# Designing a nanobody against peptide deformylase

Target, peptide deformylase: MEKLEILKYPDERLKKESVPVVDFGRKFKEFVDKLLYTMKNSPAGVGIAAPQVNKHIQTIIVDASGYKHKYNKTNHGLMILSNPRIIAYDGEIVVREGCLSVPDFTGNVKRHYWIKVEAEDINGKTVTFDTEGFEAVVIQHEMDHLIGKLFIDRVSSPKDIFKRKVYKK

Starting nanobody, numbered sequentially along the chain: EVQLVESGGGLVQPGGSLTLSCAASGFTFSENTMAWYRQAPGKKRELVAAISTNGRTYYMDSVKGRFTISRDNAKNSVYLQMNSLRAEDTAVYYCARQGDIFGPPDSWGQGTLVTVSS

Modelled complex:
Amino acid sequence: MEKLEILKYPDERLKKESVPVVDFGRKFKEFVDKLLYTMKNSPAGVGIAAPQVNKHIQTIIVDASGYKHKYNKTNHGLMILSNPRIIAYDGEIVVREGCLSVPDFTGNVKRHYWIKVEAEDINGKTVTFDTEGFEAVVIQHEMDHLIGKLFIDRVSSPKDIFKRKVYKK
Amino acid sequence: EVQLVESGGGLVQPGGSLTLSCAASGFTFSENTMAWYRQAPGKKRELVAAISTNGRTYYMDSVKGRFTISRDNAKNSVYLQMNSLRAEDTAVYYCARQGDIFGPPDSWGQGTLVTVSS
């Protein structure tokens, strides 16, 4: 299985809004397998969204289970979520975020600390759960891709954007 | 040539009902996900409801419980039953063919106007 090509800022395709998933059949499941493979074989692969590989549907993959972080005391492990919605939220947290589609920068981004999420699983069945901290940040980051937003769009001050010296080629 | 022709729009009072119909031709209807979108003046076109080849449905939150999408593959038709209509449902309604499941619709009808007003 080969990794899918990840679109990189400033590619305009990253700005397109995604449509809901309605067909959860074999073609969708095969795509999800490729998307998961792509995330797992990318640096720091804790999340990915379908539009990052030029498929503009509302599917994200999140896996915070292997990431050591003070706000990652509990998490749900690997999640494949389609048509996700935040139906409740509370609190605030600022985390330094990076993105496979923005290799040259990181940024301090304010997110909700706790969220309640409603989504559909790989078979199109509704799931509802709450989460907090780092996992909540990852979910919100990936959900932004579904509406054509990158984390750099959430930063209002240049002082909160940082250049990545490690990825400079 | 792909053709999608909507009908059934009109003026209706709040709380009323309308049924929209879309007649499709020029493609294998039963193998395509179909959708209804709407666009109010000055607003973006938004997905209202969709129905897959296997009959699975999707609804935007504001219409859940009020609208029902259905299809009749023998008649190459898709329908939108709209009940408990509200002023905010006023828009031009478009029938659409999803085509590829990985993106927005590839074919659109001309639209039918629904006006919800006293």
């Amino acid at each position: 299985m080969e990794k899918l090509e990840i679109l990189k800022y400033p590619d305009e395709r990253l700005k397109k809004e995604s449509v809901p998933v309605v067909d959860f059949g074999r073609k969708f499941k095969e795509f999800v397998d490729k998307l998961l493979y792509t995330m797992k074989n990318s640096p720091a692969g804790v999340g990915i969204a379908a539009p990052q590989v030029n498929k503009h549907i509302q599917t994200i993959i999140v896996d915070a289970s292997g990431y050591k972080h003070k706000y990652n005391k509990t998490n749900h492990g690997l999640m494949i979520l389609s048509n996700p919605r935040i139906i409740a939220y509370d609190g605030e947290i600022v985390v330094r975020e990076g993105c496979l589609s923005v290799p040259d920068f990181t940024g301090n981004v304010k997110r909700h600390y706790w969220i309640k999420v409603e989504a559909e699983d790989i078979n199109g069945k509704t799931v509802t759960f709450d989460t907090e901290g780092f996992e909540a940040v990852v979910i919100q980051h990936e959900m932004d891709h579904l509406i054509g937003k990158l984390f750099i769009d959430r930063v209002s001050s240049p002082k909160d954007i940082f250049k990545r010296k490690v990825y400079k080629k | 040539e792909v053709q999608l022709v909507e009908s059934g729009g009109g003026l209706v009072q709040p709380g009323g009902s309308l049924t929209l119909s879309c007649a499709a031709s020029g493609f294998t209807f039963s193998e395509n996900t179909m959708a209804w979108y709407r666009q109010a003046p000055g607003k973006k076109r938004e997905l209202v409801a969709a129905i897959s080849t296997n009959g699975r449905t999707y609804y935007m939150d504001s219409v859940k419980g009020r609208f029902t999408i259905s299809r009749d593959n023998a008649k190459n038709s898709v329908y939108l039953q709209m009940n408990s209509l509200r002023a905010e449902d006023t828009a031009v309604y478009y029938c659409a063919r999803q085509g590829d499941i990985f993106g927005p619709p590839d074919s659109w009808g001309q639209g039918t106007l629904v006006t919800v007003s006293s």

All structures and changes in binding described here are computed predictions, not measurements.

## The CDR2 and CDR3 loops

Q: How does the binder fare with serine 52 to asparagine, arginine 56 to leucine and glycine 103 to aspartate?

A: It comes out far behind the starting design, our incumbent, in the prediction. In CDR2, Arg56 forms a salt bridge with target Glu120 and hydrogen bonds to the target backbone at Val22 and Gly124. Leucine can do neither, which may explain why no reliable pose emerges, though the other mutations could contribute.

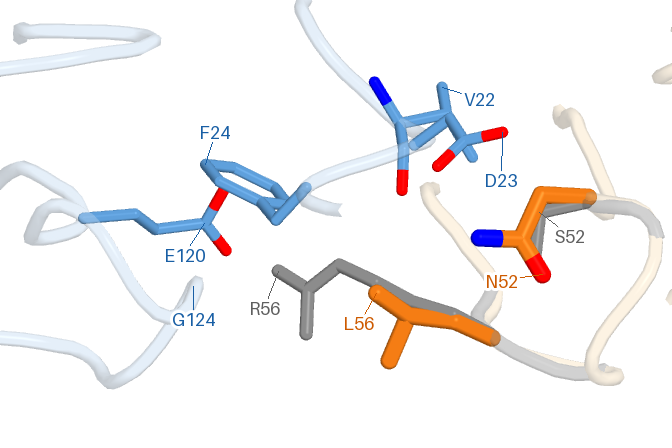
Arginine 56 to leucine and serine 52 to asparagine, overlaid on the earlier pose, with old side chains gray, new ones orange and target residues, including Val22 and Glu120, blue. Only one of the repeated predictions is pictured each time, with dashes for its possible hydrogen bonds; the text counts only contacts that most of the models share.

Q: What about isoleucine 51 to leucine, arginine 56 to valine and phenylalanine 102 to tyrosine?

A: This trial underperforms heavily in silico, with no dependable pose. Arg56 is again removed. In CDR3, Phe102 nestles against target Lys27, Phe31, Lys55 and Ile57, where an added hydroxyl might fit poorly.

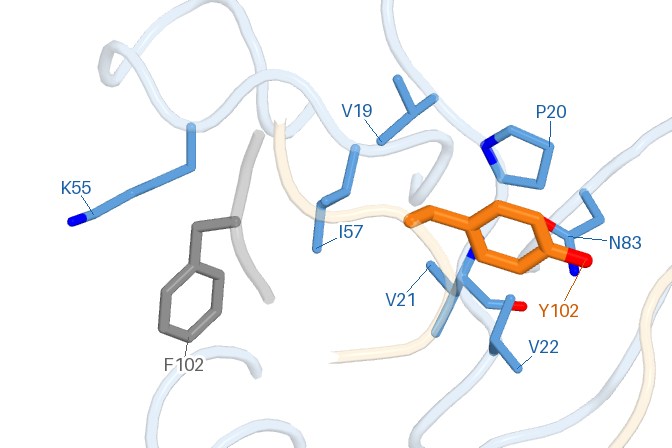
Phenylalanine 102 to tyrosine, overlaid near target Lys55 and Ile57.

Q: What does tyrosine 58 to lysine do alone?

A: It comes out behind in the prediction. The CDR2 ring rests on target Pro20 and Val22, and a flexible lysine may cover that nonpolar patch less well. The variant's placement is uncertain.

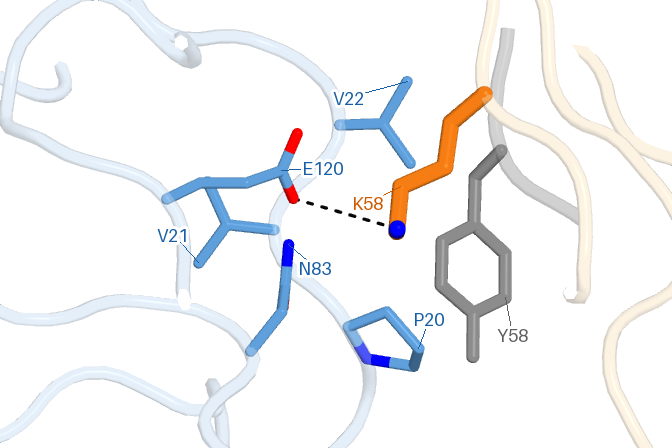
Tyrosine 58 to lysine beside target Pro20, Val22 and Glu120.

Q: Suppose we combine threonine 53 to isoleucine, phenylalanine 102 to leucine and glycine 103 to valine?

A: The prediction puts this far behind, without settling on a pose. Thr53 and Gly103 only graze the target, so losing Phe102's broad ring is a plausible cause, although valine could also strain the loop.

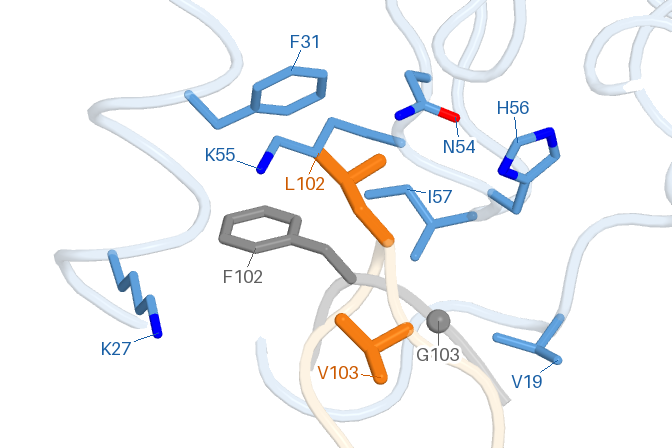
Phenylalanine 102 to leucine and glycine 103 to valine, overlaid near target Phe31, His56 and Ile57.

## Around target Val19 and Pro20

Q: What follows from serine 52 to asparagine, tyrosine 58 to asparagine and glutamine 98 to arginine?

A: The variant greatly underperforms in silico and cannot be placed reliably. Binder Ser52 and Gln98 only brush target Val22 and Val19, respectively, while replacing Tyr58 probably sacrifices useful packing.

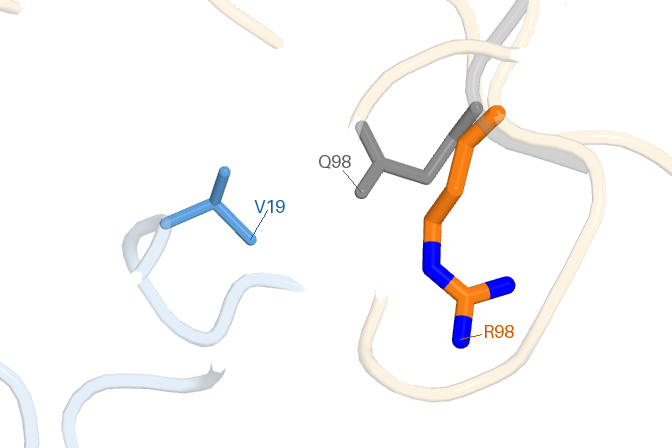
Glutamine 98 to arginine, overlaid near target Val19.

Q: And glutamine 98 to arginine by itself?

A: It comes out far ahead in the prediction and becomes the incumbent. The longer CDR3 side chain lies against target Val19 and hydrogen-bonds to the backbone of Pro20. Binder Ser52, Ile101 and Phe102 also gain packing against target Val22, Asp23 and Phe28, respectively. The previous trial's asparagines evidently mask a helpful mutation.

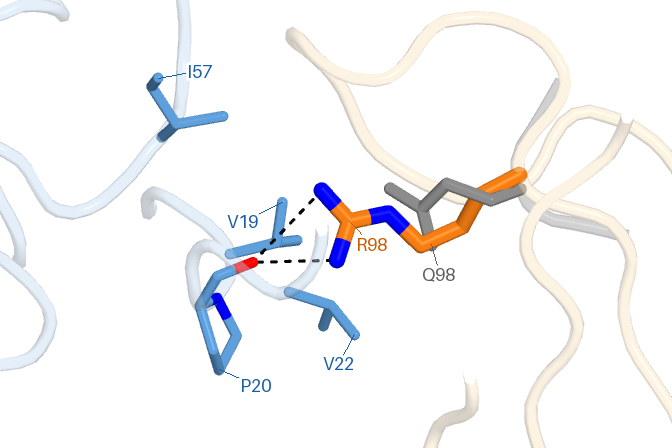
Glutamine 98 to arginine beside target Val19 and Pro20.

## Around target Val22 and Asp23

Q: With Arg98 in place, what comes of threonine 33 to lysine, alanine 50 to glutamate and isoleucine 101 to tryptophan?

A: The design falls far behind in the prediction, its pose unresolved. Binder Thr33 and Ala50 both touch target Val22, a nonpolar neighbour unlikely to welcome charges. Tryptophan may also be too bulky where Ile101 meets target Asp23 and Phe28.

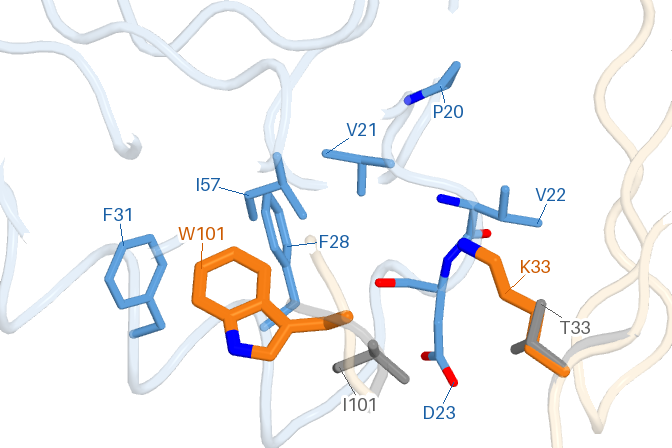
Isoleucine 101 to tryptophan and threonine 33 to lysine, overlaid near target Val22, Asp23 and Phe28.

Q: How do serine 52 to asparagine, arginine 56 to leucine and glycine 103 to aspartate fare on this incumbent?

A: They again underperform badly in silico, leaving no trustworthy pose. Arg98 apparently cannot offset a combination that removes Arg56's bonds to target Glu120 and the nearby backbone.

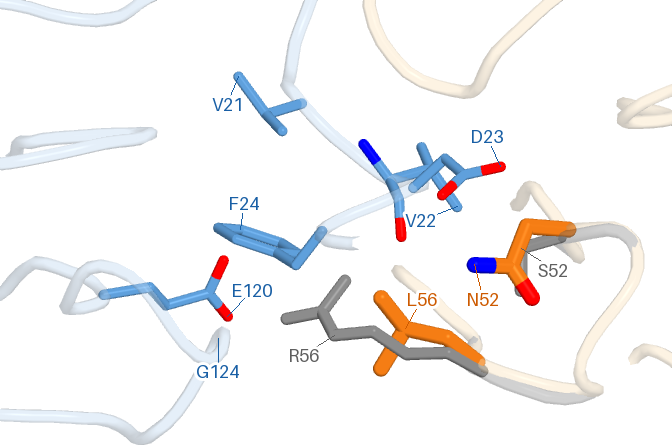
Arginine 56 to leucine and serine 52 to asparagine, overlaid near target Val22, Glu120 and Gly124.

Q: What about arginine 56 to asparagine, arginine 98 to glutamate and proline 104 to alanine?

A: This trial lands far behind in the prediction, with no clear binding arrangement. Pro104 only skims target Val19, but both arginines donate hydrogen bonds to the target backbone. Asparagine probably lacks the reach, and glutamate lacks the donor.

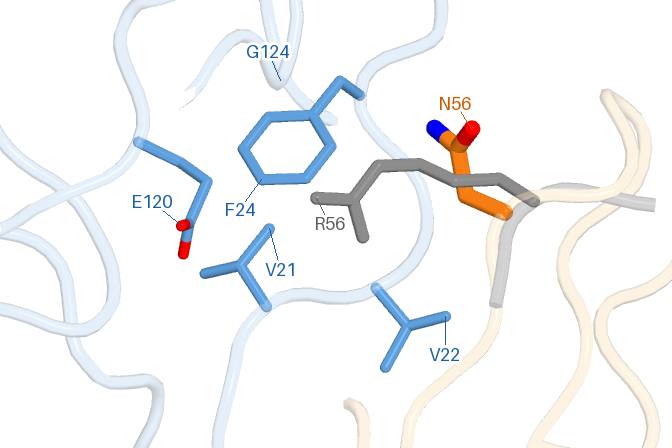
Arginine 56 to asparagine beside target Val22, Glu120 and Gly124.

Q: Where do serine 52 to asparagine, isoleucine 101 to leucine and glycine 103 to aspartate leave us?

A: Far behind in the prediction, despite keeping both arginines. Ser52 sits against target Val22 and Asp23, and Gly103 near target Val19, His56 and Ile57. Larger polar groups may fit poorly there, but without a credible pose the cause stays open.

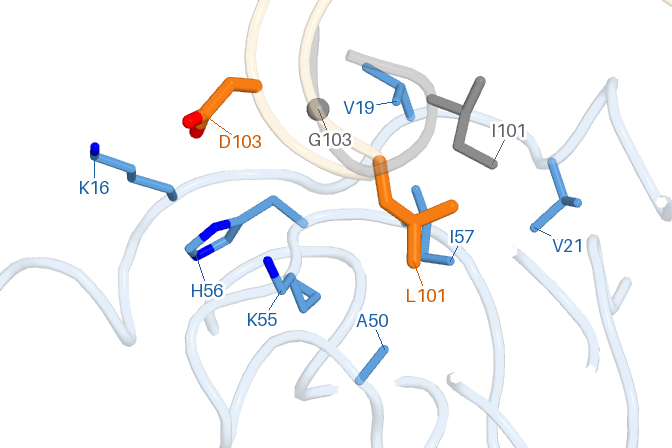
Isoleucine 101 to leucine and glycine 103 to aspartate, overlaid near target Val19, His56 and Ile57.

Q: Within CDR2, what do serine 52 to asparagine, threonine 53 to serine and asparagine 54 to glutamine do?

A: They underperform by a wide margin in silico. Asn52 trades packing for a hydrogen bond to target Val22's backbone, while Ser53 and Gln54 make no lasting contact. Binder Arg56 and Asp61 lose their salt bridges to target Glu120 and Arg85, which likely outweighs the new bond.

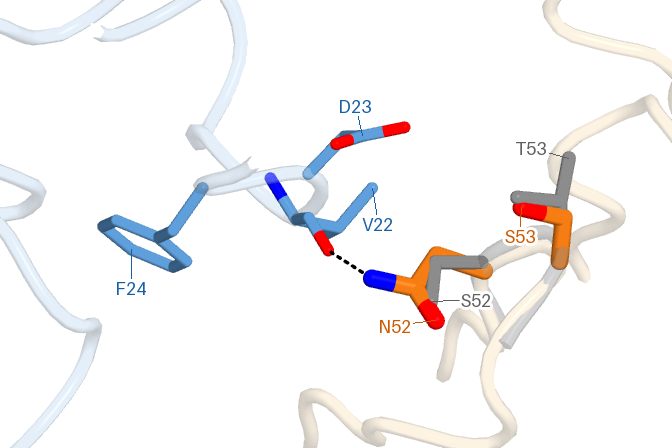
Serine 52 to asparagine and threonine 53 to serine beside target Val22, Asp23 and Phe24.

Q: In CDR1, what is the effect of threonine 33 to isoleucine?

A: It comes out about level in the prediction, so the incumbent keeps threonine. Thr33's packing against target Val22 gives way to a glancing contact with Asp23, and binder Ile101 loses its packing on that aspartate. Neither lost contact seems decisive.

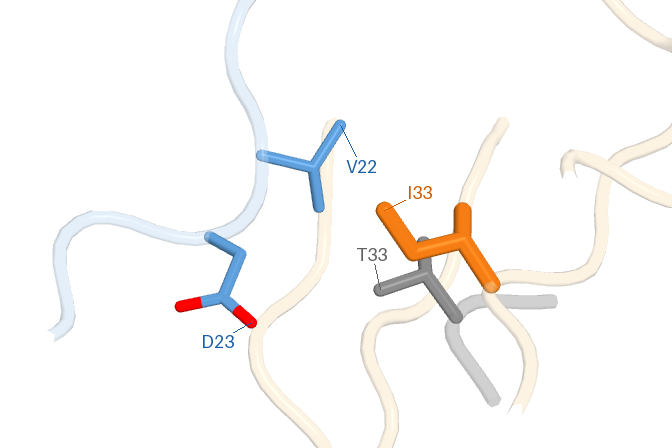
Threonine 33 to isoleucine beside target Val22 and Asp23.

## Binder positions 58 and 103

Q: What happens with arginine 56 to leucine, tyrosine 58 to phenylalanine and glycine 103 to phenylalanine?

A: The variant sharply underperforms in silico and finds no convincing pose. Position 58 keeps a ring, so suspicion falls on losing Arg56's polar bonds or adding bulk near target His56.

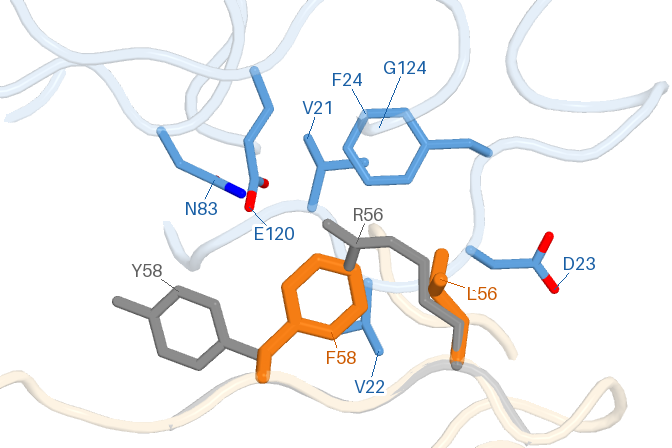
Arginine 56 to leucine and tyrosine 58 to phenylalanine, overlaid near target Val22, Asn83 and Glu120.

Q: How about serine 52 to asparagine, tyrosine 58 to lysine and arginine 98 to glutamine?

A: In the prediction this comes out far behind, with its placement in doubt. Reverting Arg98 and removing Tyr58's ring probably weakens the hold of both loops around target Pro20.

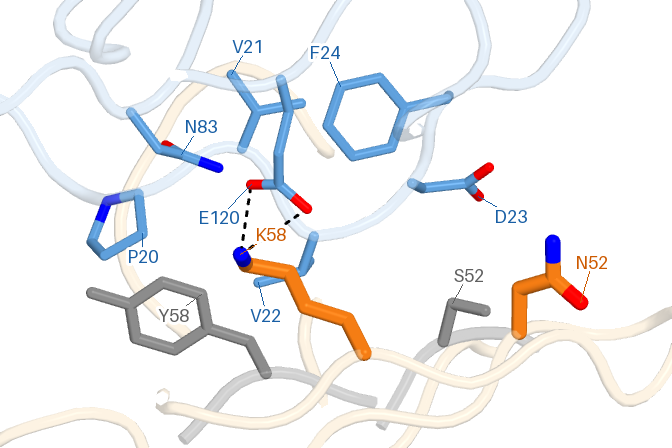
Tyrosine 58 to lysine and serine 52 to asparagine beside target Pro20, Val22 and Asp23.

Q: What does tyrosine 58 to lysine do alone when Arg98 stays?

A: It underperforms the incumbent in silico. Lys58 keeps contact with target Pro20, reaches Asn83 and forms a salt bridge with Glu120. However, it gives up target Val22, and binder Ser52 loses target Asp23. The new charge pair seemingly does not repay the lost packing.

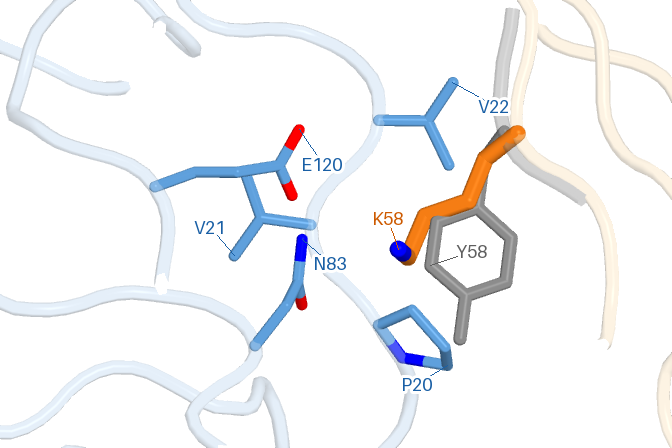
Tyrosine 58 to lysine beside target Pro20, Asn83 and Glu120.

Q: And serine 52 to alanine, tyrosine 58 to lysine and glycine 103 to glutamine together?

A: This design outperforms the incumbent in silico and replaces it. Lys58 now touches target Val22 as well as Pro20 and Asn83, while pairing with Glu120. Ala52 retains target Asp23 but not Val22. Where glycine made only faint contact, Gln103 hydrogen-bonds to target His56 and the backbone of target Asn54.

Binder Pro104 also settles against target Val19 and His56, though Ile101 loses target Asp23. Since lysine alone falls behind, the gain appears to need Ala52, Gln103 or both; no trial separates them.

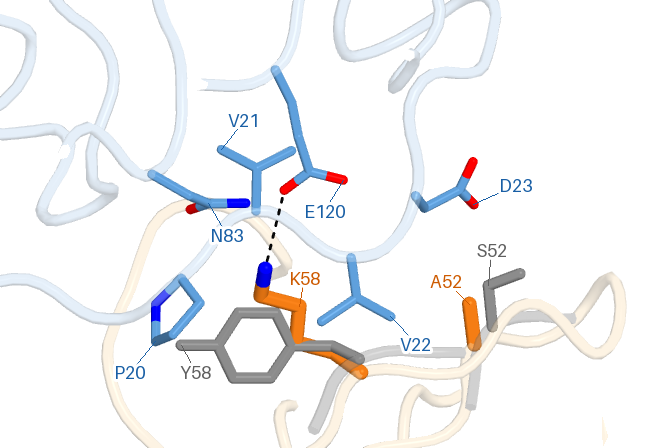
Tyrosine 58 to lysine and serine 52 to alanine beside target Val22, Asp23 and Glu120.

## The whole interface

The best design carries serine 52 to alanine, tyrosine 58 to lysine, glutamine 98 to arginine and glycine 103 to glutamine, and comes out far ahead of the start in the prediction.

Its sequence: EVQLVESGGGLVQPGGSLTLSCAASGFTFSENTMAWYRQAPGKKRELVAAIATNGRTKYMDSVKGRFTISRDNAKNSVYLQMNSLRAEDTAVYYCARRGDIFQPPDSWGQGTLVTVSS

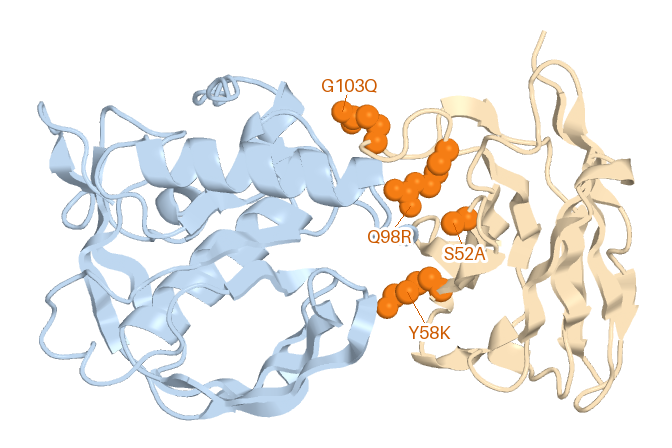
The final complex, with the target pale blue, the binder pale orange and side chains that differ from the start as orange spheres.

The predictions favor long hydrogen-bond donors that reach the target's backbone, alongside close packing over target Val19, Pro20 and Val22. Binder Arg98 has the clearest support. Arg56 and the aromatic Phe102 also appear to carry the interface, although they are only ever replaced alongside other mutations. In the framework, Lys44 and Asp61 pair with target Glu17 and Arg85, and Leu47 covers target Pro20.

On the binder, the favored design keeps small side chains at 50 and 52. Position 58 prefers tyrosine, except when lysine comes with Ala52 and Gln103. Combinations to avoid include those that remove Arg56 or Arg98, put charges at 33 and 50, or place asparagine at 52 or aspartate at 103. A new polar bond seems to help most when the surrounding packing and salt bridges survive.